Designing a minibinder against a DUF6323 family protein

How does a helical binder grip a surface that mixes exposed backbone, hydrophobic side chains and charges of both signs? It has to cover the greasy parts without cutting polar groups off from water, unless it can offer them a new partner. That is the problem posed by this site on a DUF6323 family protein from Halanaerobiaceae.

Target sequence: METNLSSKKYGLKLTEKDVSEIIKDRERVLNHQGRVELDIKVTVKIIEFLYSSPYVNQDNYSDTVIGLQEIFYYLKSETDDQIADDILLNKIFKLYENICAGSLELLRGREADKLINKIKYQDPDKEVADA

Starting binder, 73 residues: SRRLERAERKAEELMELIEENGLDSELRKTIERIVRDLEQAVEEGDEEKFDKLEQALDNMAEVVEEEIEEKNQ

Backbone model:
């Protein structure tokens, strides 16, 4: 039984209280930004992504879901909803896992600023085909 | 433990560079957490987690180099 505590398999769990807090935080963020969203697809994708992350454990799982959720809506707002949700989520996930090394503070700070700047001041790759 | 000792030395070197160049303290905090998580992965015998955290430390080295370059230019 204790041997399974060192396994990375499907051992992480969110209690009903954890899920309730995640949803409550989502509703708070949406309200502060004046948004109405009827589904929870973004939240579900964050939960699924973090389940396999090496930076996540039982102690920080729920808080990290909340943190990425808040970062997602912050970035969505700062980029004026110009990026499809799935594309923005994938960019966030890659930053979180690689350059940020699981640091929500680095992601919220330096990497968010870089991403916002790149999106707002353009991506020359969008318009230029290599011939 | 040999891989862990190597990672710990690399982390110490990066933290020195961060301090010497006045870089964002969040970089230092992140590296300290990676080392702590590496130690835990060794205790748990989780080689896959250890491998990913080693890569994370390599990624942080690249971030530190980029920050030094940007700050000194």
């Amino acid at each position: 039984m204790e041997t399974n505590l060192s396994s990375k398999k499907y051992g992480l769990k969110l209690t009903e209280k954890d899920v309730s807090e995640i949803i409550k935080d989502r509703e708070r963020v949406l309200n502060h930004q004046g948004r109405v969203e009827l589904d929870i697809k973004v939240t579900v994708k964050i939960i699924e992504f973090l389940y396999s992350s090496p930076y996540v454990n039982q102690d920080n799982y729920s808080d990290t879901v909340i943190g990425l959720q808040e970062i997602f809506y912050y970035l969505k707002s700062e980029t004026d909803d110009q990026i499809a949700d799935d594309i923005l989520l994938n960019k966030i996930f890659k930053l979180y896992e690689n350059i940020c090394a699981g640091s929500l503070e680095l992601l919220r700070g330096r990497e968010a600023d870089k991403l916002i700047n790149k999106i707002k001041y353009q991506d020359p790759d969008k318009e230029v085909a290599d011939a | 433990s040999r891989r862990l000792e190597r990672a710990e030395r690399k982390a110490e070197e990066l933290m020195e560079l961060i301090e010497e160049n006045g870089l964002d303290s969040e970089l230092r905090k992140t590296i300290e957490r990676i080392v702590r998580d590496l130690e835990q992965a060794v205790e748990e015998g989780d080689e896959e987690k250890f491998d990913k955290l080693e890569q994370a430390l390599d990624n942080m080295a690249e971030v530190v180099e980029e920050e030094i370059e940007e700050k000194n230019q």

The binder's second and third helices lie against two stretches of the target: a loop carrying Pro54 and Tyr55, and the segment from Asn98 to Arg110. All structures and outcomes here are a model's predictions, plausible but not verified by measurement. Every mutation is in the binder, and each mutant is built from and compared with the template, meaning the best design so far.

1. Thr30, on helix 2, rests against the target's Ser103 and Leu106, while Asp46, in a loop, has no lasting contact. Gain, loss or no change from T30G with D46E? A large predicted loss. The mutant cannot be placed reliably on the target. Glycine removes a packing side chain and tends to loosen helices, so T30G is the likelier cause, although the pair is tested together.

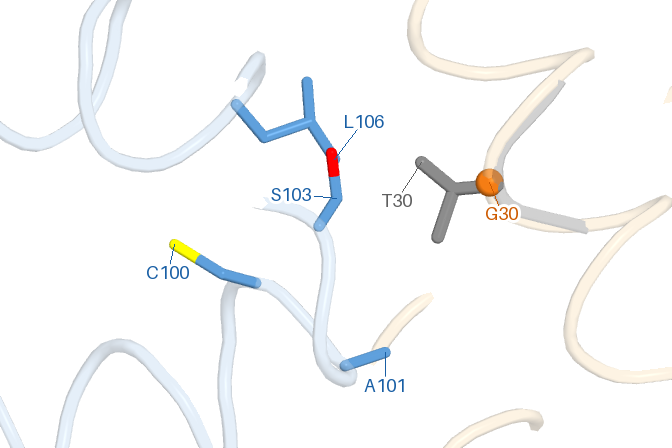
T30G laid onto the template's pose, with the old side chain in gray, the new residue in orange and the target's Ala101, Ser103 and Leu106 in blue. Only one of the repeated predictions is pictured each time, with dashes for its possible hydrogen bonds; some don't hold up in repeat predictions, and the text doesn't count them.

2. On helix 2, Arg33 hydrogen-bonds to the target's Ala101 backbone and touches the adjacent Gly102, and binder Ile34 also leans on Ala101. Should R33N with I34A be considered a downgrade? Yes, a steep one in the model. No dependable bound arrangement emerges. Both replacements are shorter, and they may leave this target loop beyond the helix's reach.

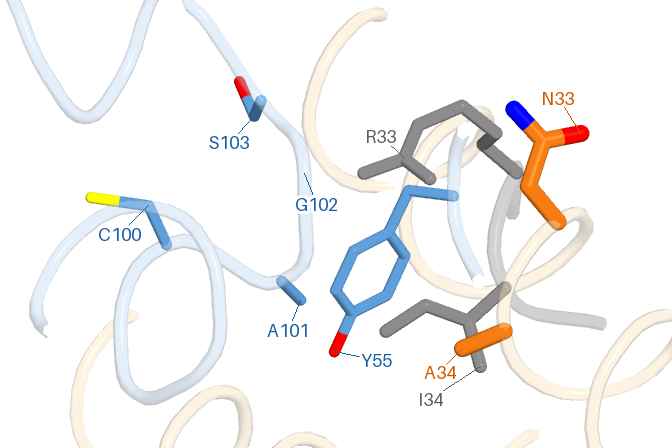
R33N and I34A near the target's Tyr55, Ala101 and Gly102.

3. Like Arg33, the binder's Asn59 on helix 3 hydrogen-bonds to target backbone, in its case at Asn98, which it also packs against. What is R33N with N59S likely to do to binding? Likely diminish it. Again the binder's position is uncertain. Shortening two side chains that reach the backbone may remove too much anchoring at once, but their shares cannot be separated.

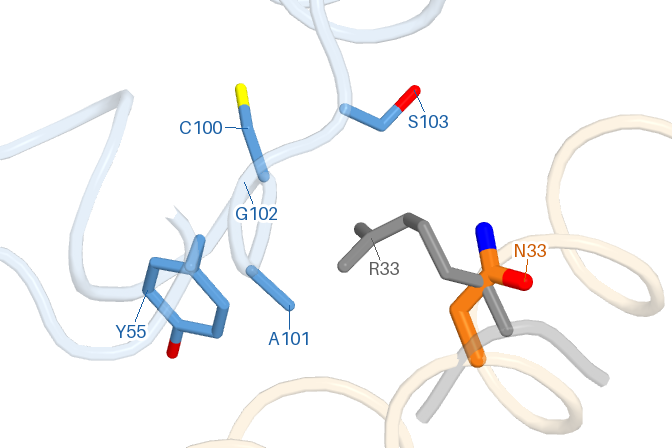
R33N beside the target's Ala101, Gly102 and Ser103.

4. On helix 3, Lys52 lies against the target's Pro54, and Ala56 against its Tyr55. How is K52R with A56G expected to compare with the template? Greatly improved, and this mutant becomes the template. Arg52 keeps the proline contact and adds a hydrogen bond to the target's Ser52 backbone and a salt bridge to its Glu97. Gly56 only grazes the target, while binder Leu53 now meets Pro54 and binder Glu26 hydrogen-bonds to target Ser103. Arginine's broad, charged tip can serve two partners, which may explain the gain, though glycine could also let the helix settle closer.

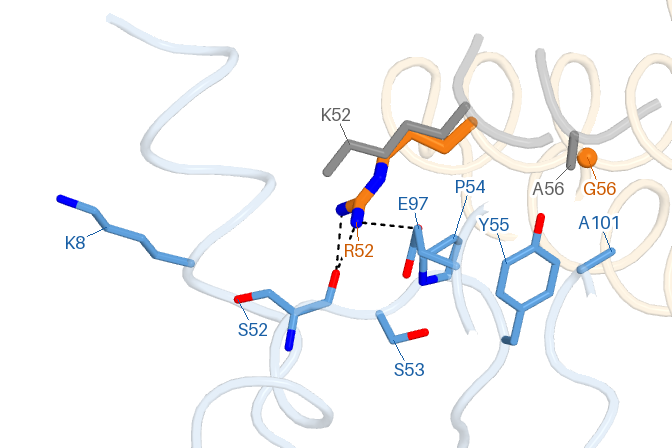
K52R and A56G with the target's Ser52, Pro54, Tyr55 and Glu97.

5. Glu5, on helix 1, makes no regular contact, whereas Glu67, on helix 3, forms a salt bridge with the target's Arg110. Gain, loss or no change from E5R with E67R? A predicted gain, and both mutations are carried forward. Arg67 lies against Arg110 despite their like charges, and binder Thr30 picks up contact with target Leu106. The local contacts do not readily explain this result. The pair makes an acidic binder less negative, which might contribute.

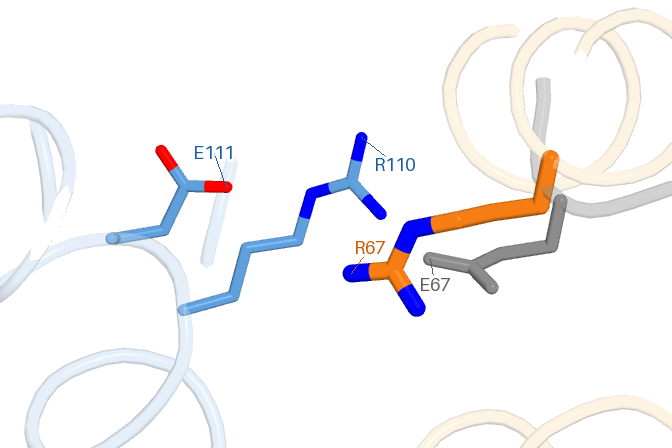
E67R next to the target's Arg110 and Glu111.

6. Glu26, on helix 2, hydrogen-bonds to the target's Ser103 and touches its Glu105 and Leu106, while Asn59 still holds the backbone of target Asn98. Is E26M with N59S a downgrade from the template? Yes, a severe one by prediction. Met26 and Ser59 preserve the packing, but both hydrogen bonds disappear. Methionine cannot match a carboxylate as an acceptor and serine has less reach than asparagine, so the missing polar contacts are a plausible cause.

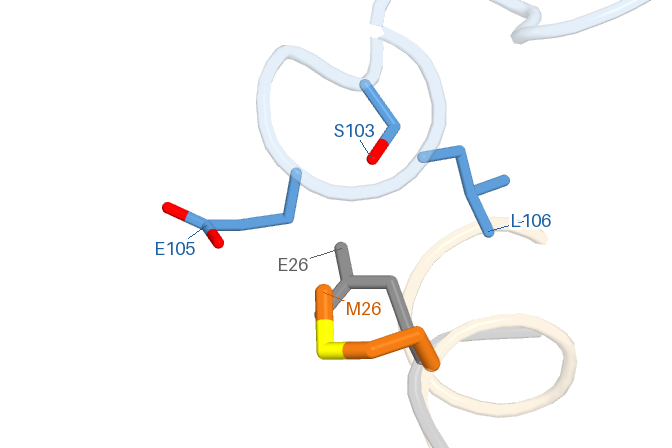
E26M with the target's Ser103, Glu105 and Leu106.

7. Glu26 has its bond to target Ser103, and Arg52 links the target's Ser52, Pro54 and Glu97. What is E26H with R52H likely to do to binding? Likely diminish it sharply. His26 touches only target Glu105, and His52 only Pro54. Histidine is mostly neutral and its ring is rigid, so it probably supplies neither the charge nor the geometry of the residues it replaces.

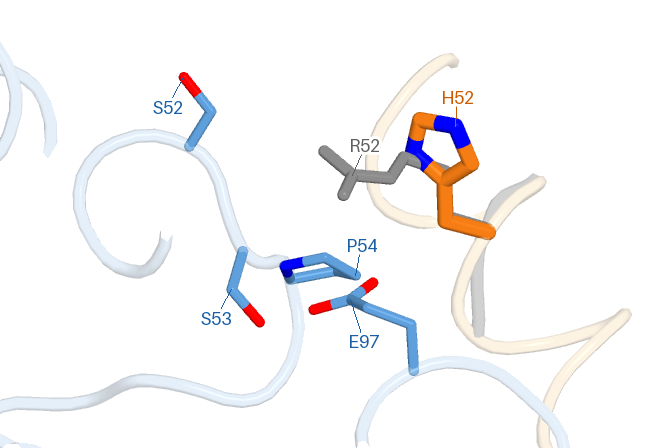
R52H facing the target's Ser52, Pro54 and Glu97.

8. Thr30 nestles among the target's Ala101, Ser103 and Leu106, and Arg67 runs alongside its Arg110. What binding outcome should we expect from T30R with R67A? Much impaired relative to the template. The model finds no convincing way to dock the mutant. Arginine is probably too large for the space threonine fills, and alanine may also give up useful packing at position 67.

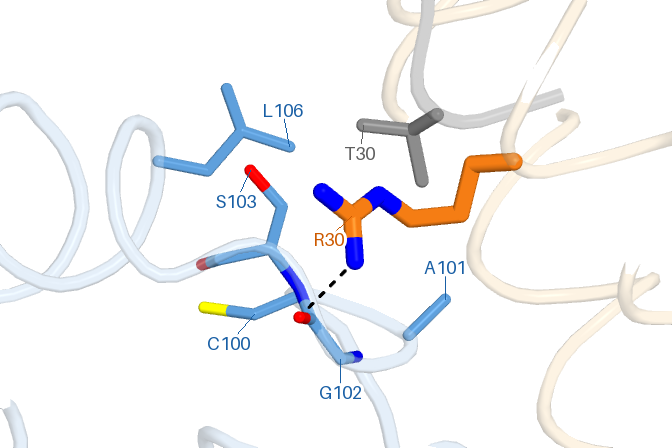
T30R among the target's Ala101, Gly102, Ser103 and Leu106.

9. On helix 2, Leu27 presses against the target's Leu106, while Arg33 now only brushes its Ser103. Gain, loss or no change from L27M with R33L? A heavy computed loss. With no trustworthy complex to inspect, the cause stays open. Flexible methionine may fit Leu106 less well, or position 33 may need a long polar side chain more than its faint contact suggests.

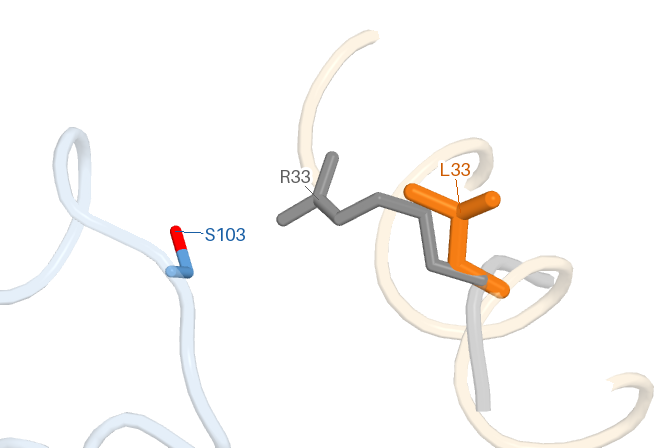
R33L near the target's Ser103.

10. Asn59 bonds to the backbone of target Asn98, and its helix 3 neighbor Met60 covers the target's Ala101 and Leu106. Should N59E with M60F count as a downgrade? No, the model sees essentially a lateral move, and the template stays. Phe60 covers the same two residues, while Glu59 loses the hydrogen bond and hardly reaches Asn98. Either both mutations matter little, or a benefit from one offsets a cost from the other.

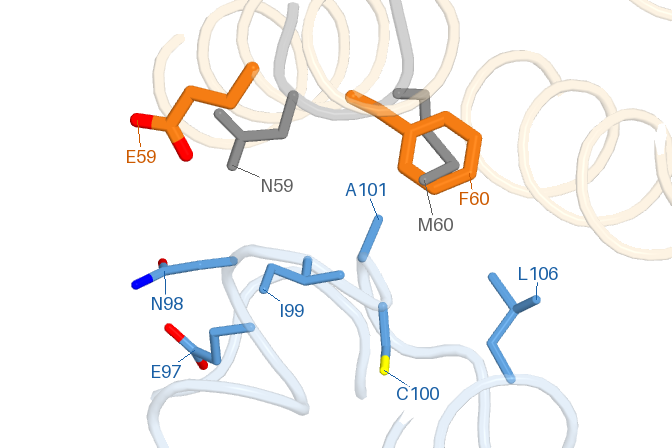
M60F and N59E with the target's Asn98, Ala101 and Leu106.

11. Leu27 makes a hydrophobic contact with target Leu106, and Arg67 sits against target Arg110. What is L27N with R67Q likely to do to binding? Likely weaken it greatly. Asn27 scarcely meets Leu106, whereas Gln67 still contacts Arg110. Binder Lys49 also leaves target Pro54, and a new salt bridge from binder Glu66 to target Lys114 does not make up the difference. Putting a small polar amide beside a leucine is the more obvious suspect.

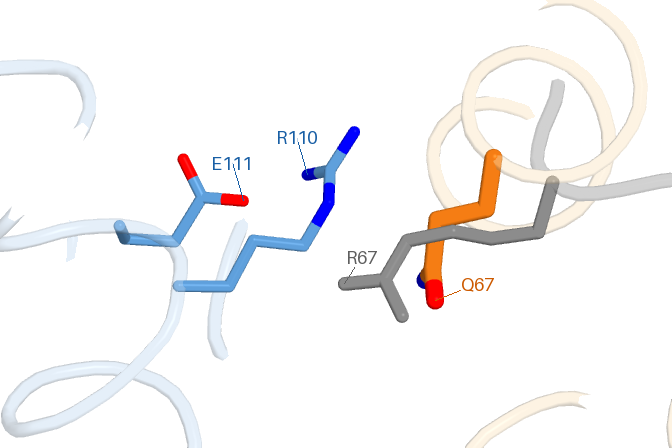
R67Q beside the target's Arg110 and Glu111.

12. Arg52 pairs with the target's Glu97 while holding its Ser52 and Pro54, and Glu70, near the end of helix 3, pairs with its Arg110. How should R52Y with E70W fare against the template? Predicted binding is badly impaired. Tyr52 lies on target Pro54 and Tyr55 and hydrogen-bonds to Glu97, but the backbone bond is gone, and Trp70 merely skims Arg110. Both salt bridges are lost, and the aromatic rings apparently cannot compensate.

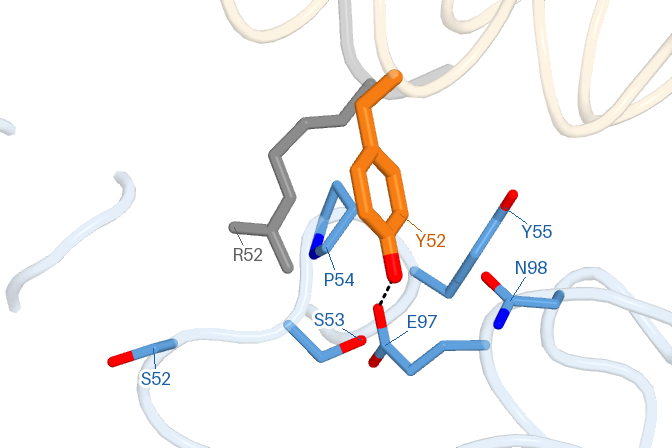
R52Y with the target's Ser52, Pro54, Tyr55 and Glu97.

13. Asp37, on helix 2, only just reaches the target's Pro54 and Tyr55, and Met60 lies over its Ala101 and Leu106. Gain, loss or no change from D37L with M60F? A modelled gain, making this the new template. Leu37 packs against target Tyr55 and Asn57, and Phe60 keeps methionine's partners. Binder Gln40 and Lys49 gain hydrogen bonds to the target's Asn57 and Val56 backbone, respectively, while binder Asn59 lets go of Asn98. Leucine probably suits the tyrosine ring better than a carboxylate does. M60F brings no net gain in mutant 10, which points toward D37L, but neither mutation is tested alone.

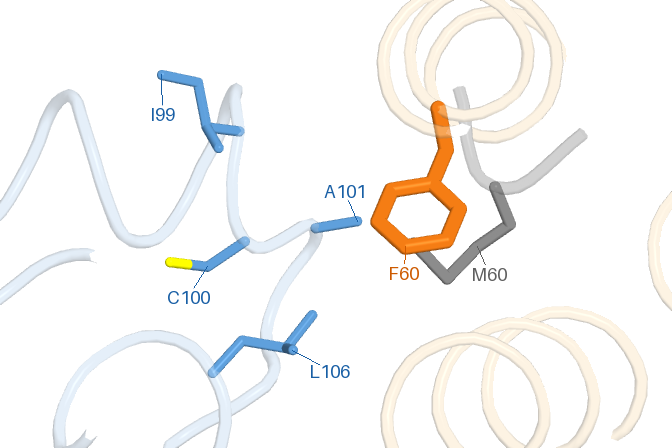
M60F against the target's Ile99, Ala101 and Leu106.

14. Phe60 covers target Ala101 and Leu106, and Val63, a turn further along helix 3, touches target Ile99. Would F60H with V63E be a downgrade? Yes, a large predicted one. His60 makes only glancing contacts. Glu63 keeps Ile99 and forms a salt bridge with the target's Arg110, but sits near its negative Glu111. The binder's links to target Val56 and Asn57 vanish too. This hydrophobic patch seems to tolerate polar side chains poorly, perhaps because they must shed water to enter it.

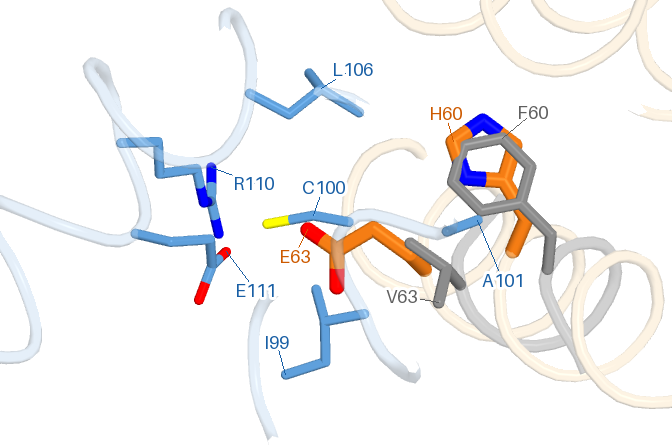
F60H and V63E with the target's Ile99, Leu106, Arg110 and Glu111.

15. Arg33 lightly touches the target's Gly102 and Ser103, while Leu53, on helix 3, sits against its Pro54 and Tyr55. What is R33Q with L53Y likely to do to binding? Likely reduce it a great deal. The mutant has no well-defined position on the target. Tyrosine may be too bulky for leucine's place, though every mutant that replaces Arg33 fares poorly, so R33Q may share the blame.

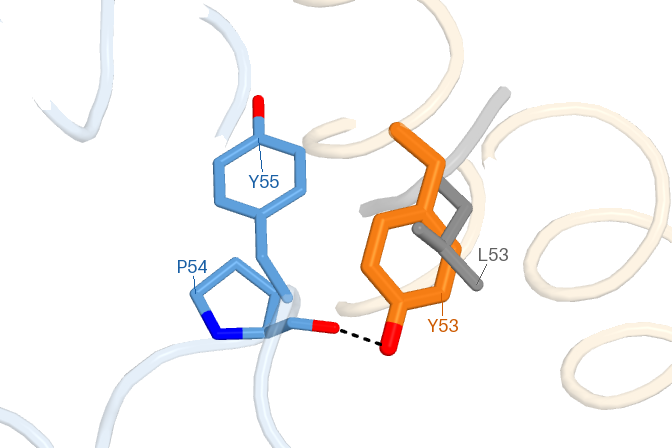
L53Y beside the target's Pro54 and Tyr55.

16. Val63 contacts target Ile99, and in this template Arg67 both lies along the target's Arg110 and forms a salt bridge with its Glu111. What is the expected outcome of V63F with R67Y? Likely impaired relative to the template. Phe63 and Tyr67 keep the packing on Ile99 and Arg110, but the salt bridge goes, and binder Thr30 loses touch with target Ala101. The rings find no new partners, so the lost charge pair or the added bulk may be responsible.

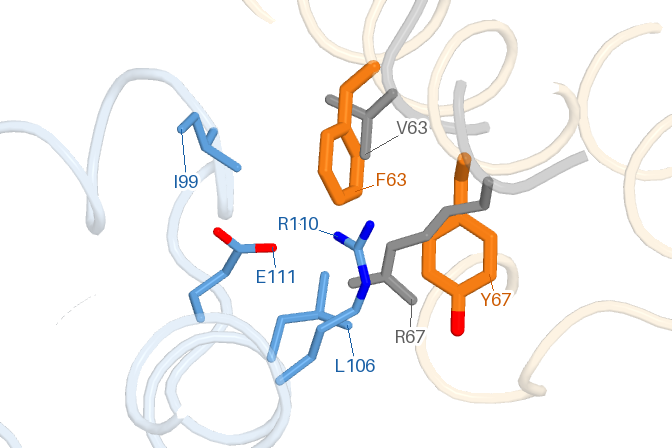
R67Y and V63F with the target's Ile99, Arg110 and Glu111.

The best design is mutant 13, which carries E5R, D37L, K52R, A56G, M60F and E67R. It is predicted to bind far better than the starting binder, and its interface is modelled with confidence.

Final sequence: SRRLRRAERKAEELMELIEENGLDSELRKTIERIVRLLEQAVEEGDEEKFDRLEQGLDNFAEVVEERIEEKNQ

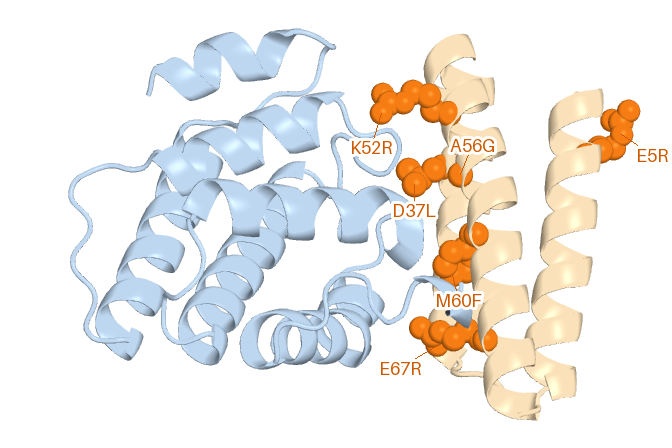
The whole final complex, with the target in pale blue, the binder in pale orange and the side chains that differ from the start as orange spheres.

So what does this target want from a binder? The predictions favor nonpolar cover on two patches. The binder's Leu27, Thr30, Phe60 and Val63 meet the target's Ile99, Ala101 and Leu106, with methionine also workable at position 60. The binder's Ile34, Leu37 and Leu53 meet the target's Pro54 and Tyr55, and position 56 stays small.

Around these patches, the predictions favor polar side chains with good reach. Arginine at binder position 52 engages both the target's Ser52 backbone and its Glu97. Binder Gln40 and Lys49 hydrogen-bond to target Asn57 and Val56, and binder Arg67 and Glu70 pair with target Glu111 and Arg110. The binder's Glu26 and Arg33 also seem worth keeping, whereas the hydrogen bond from its Asn59 appears dispensable.

Because the mutations come in pairs, each warning is an inference. The predictions argue against glycine or a long side chain at binder position 30, polar residues at 27, 60 and 63, a bulky ring at 53, and trading the charged side chains at 52, 67 and 70 for aromatic ones.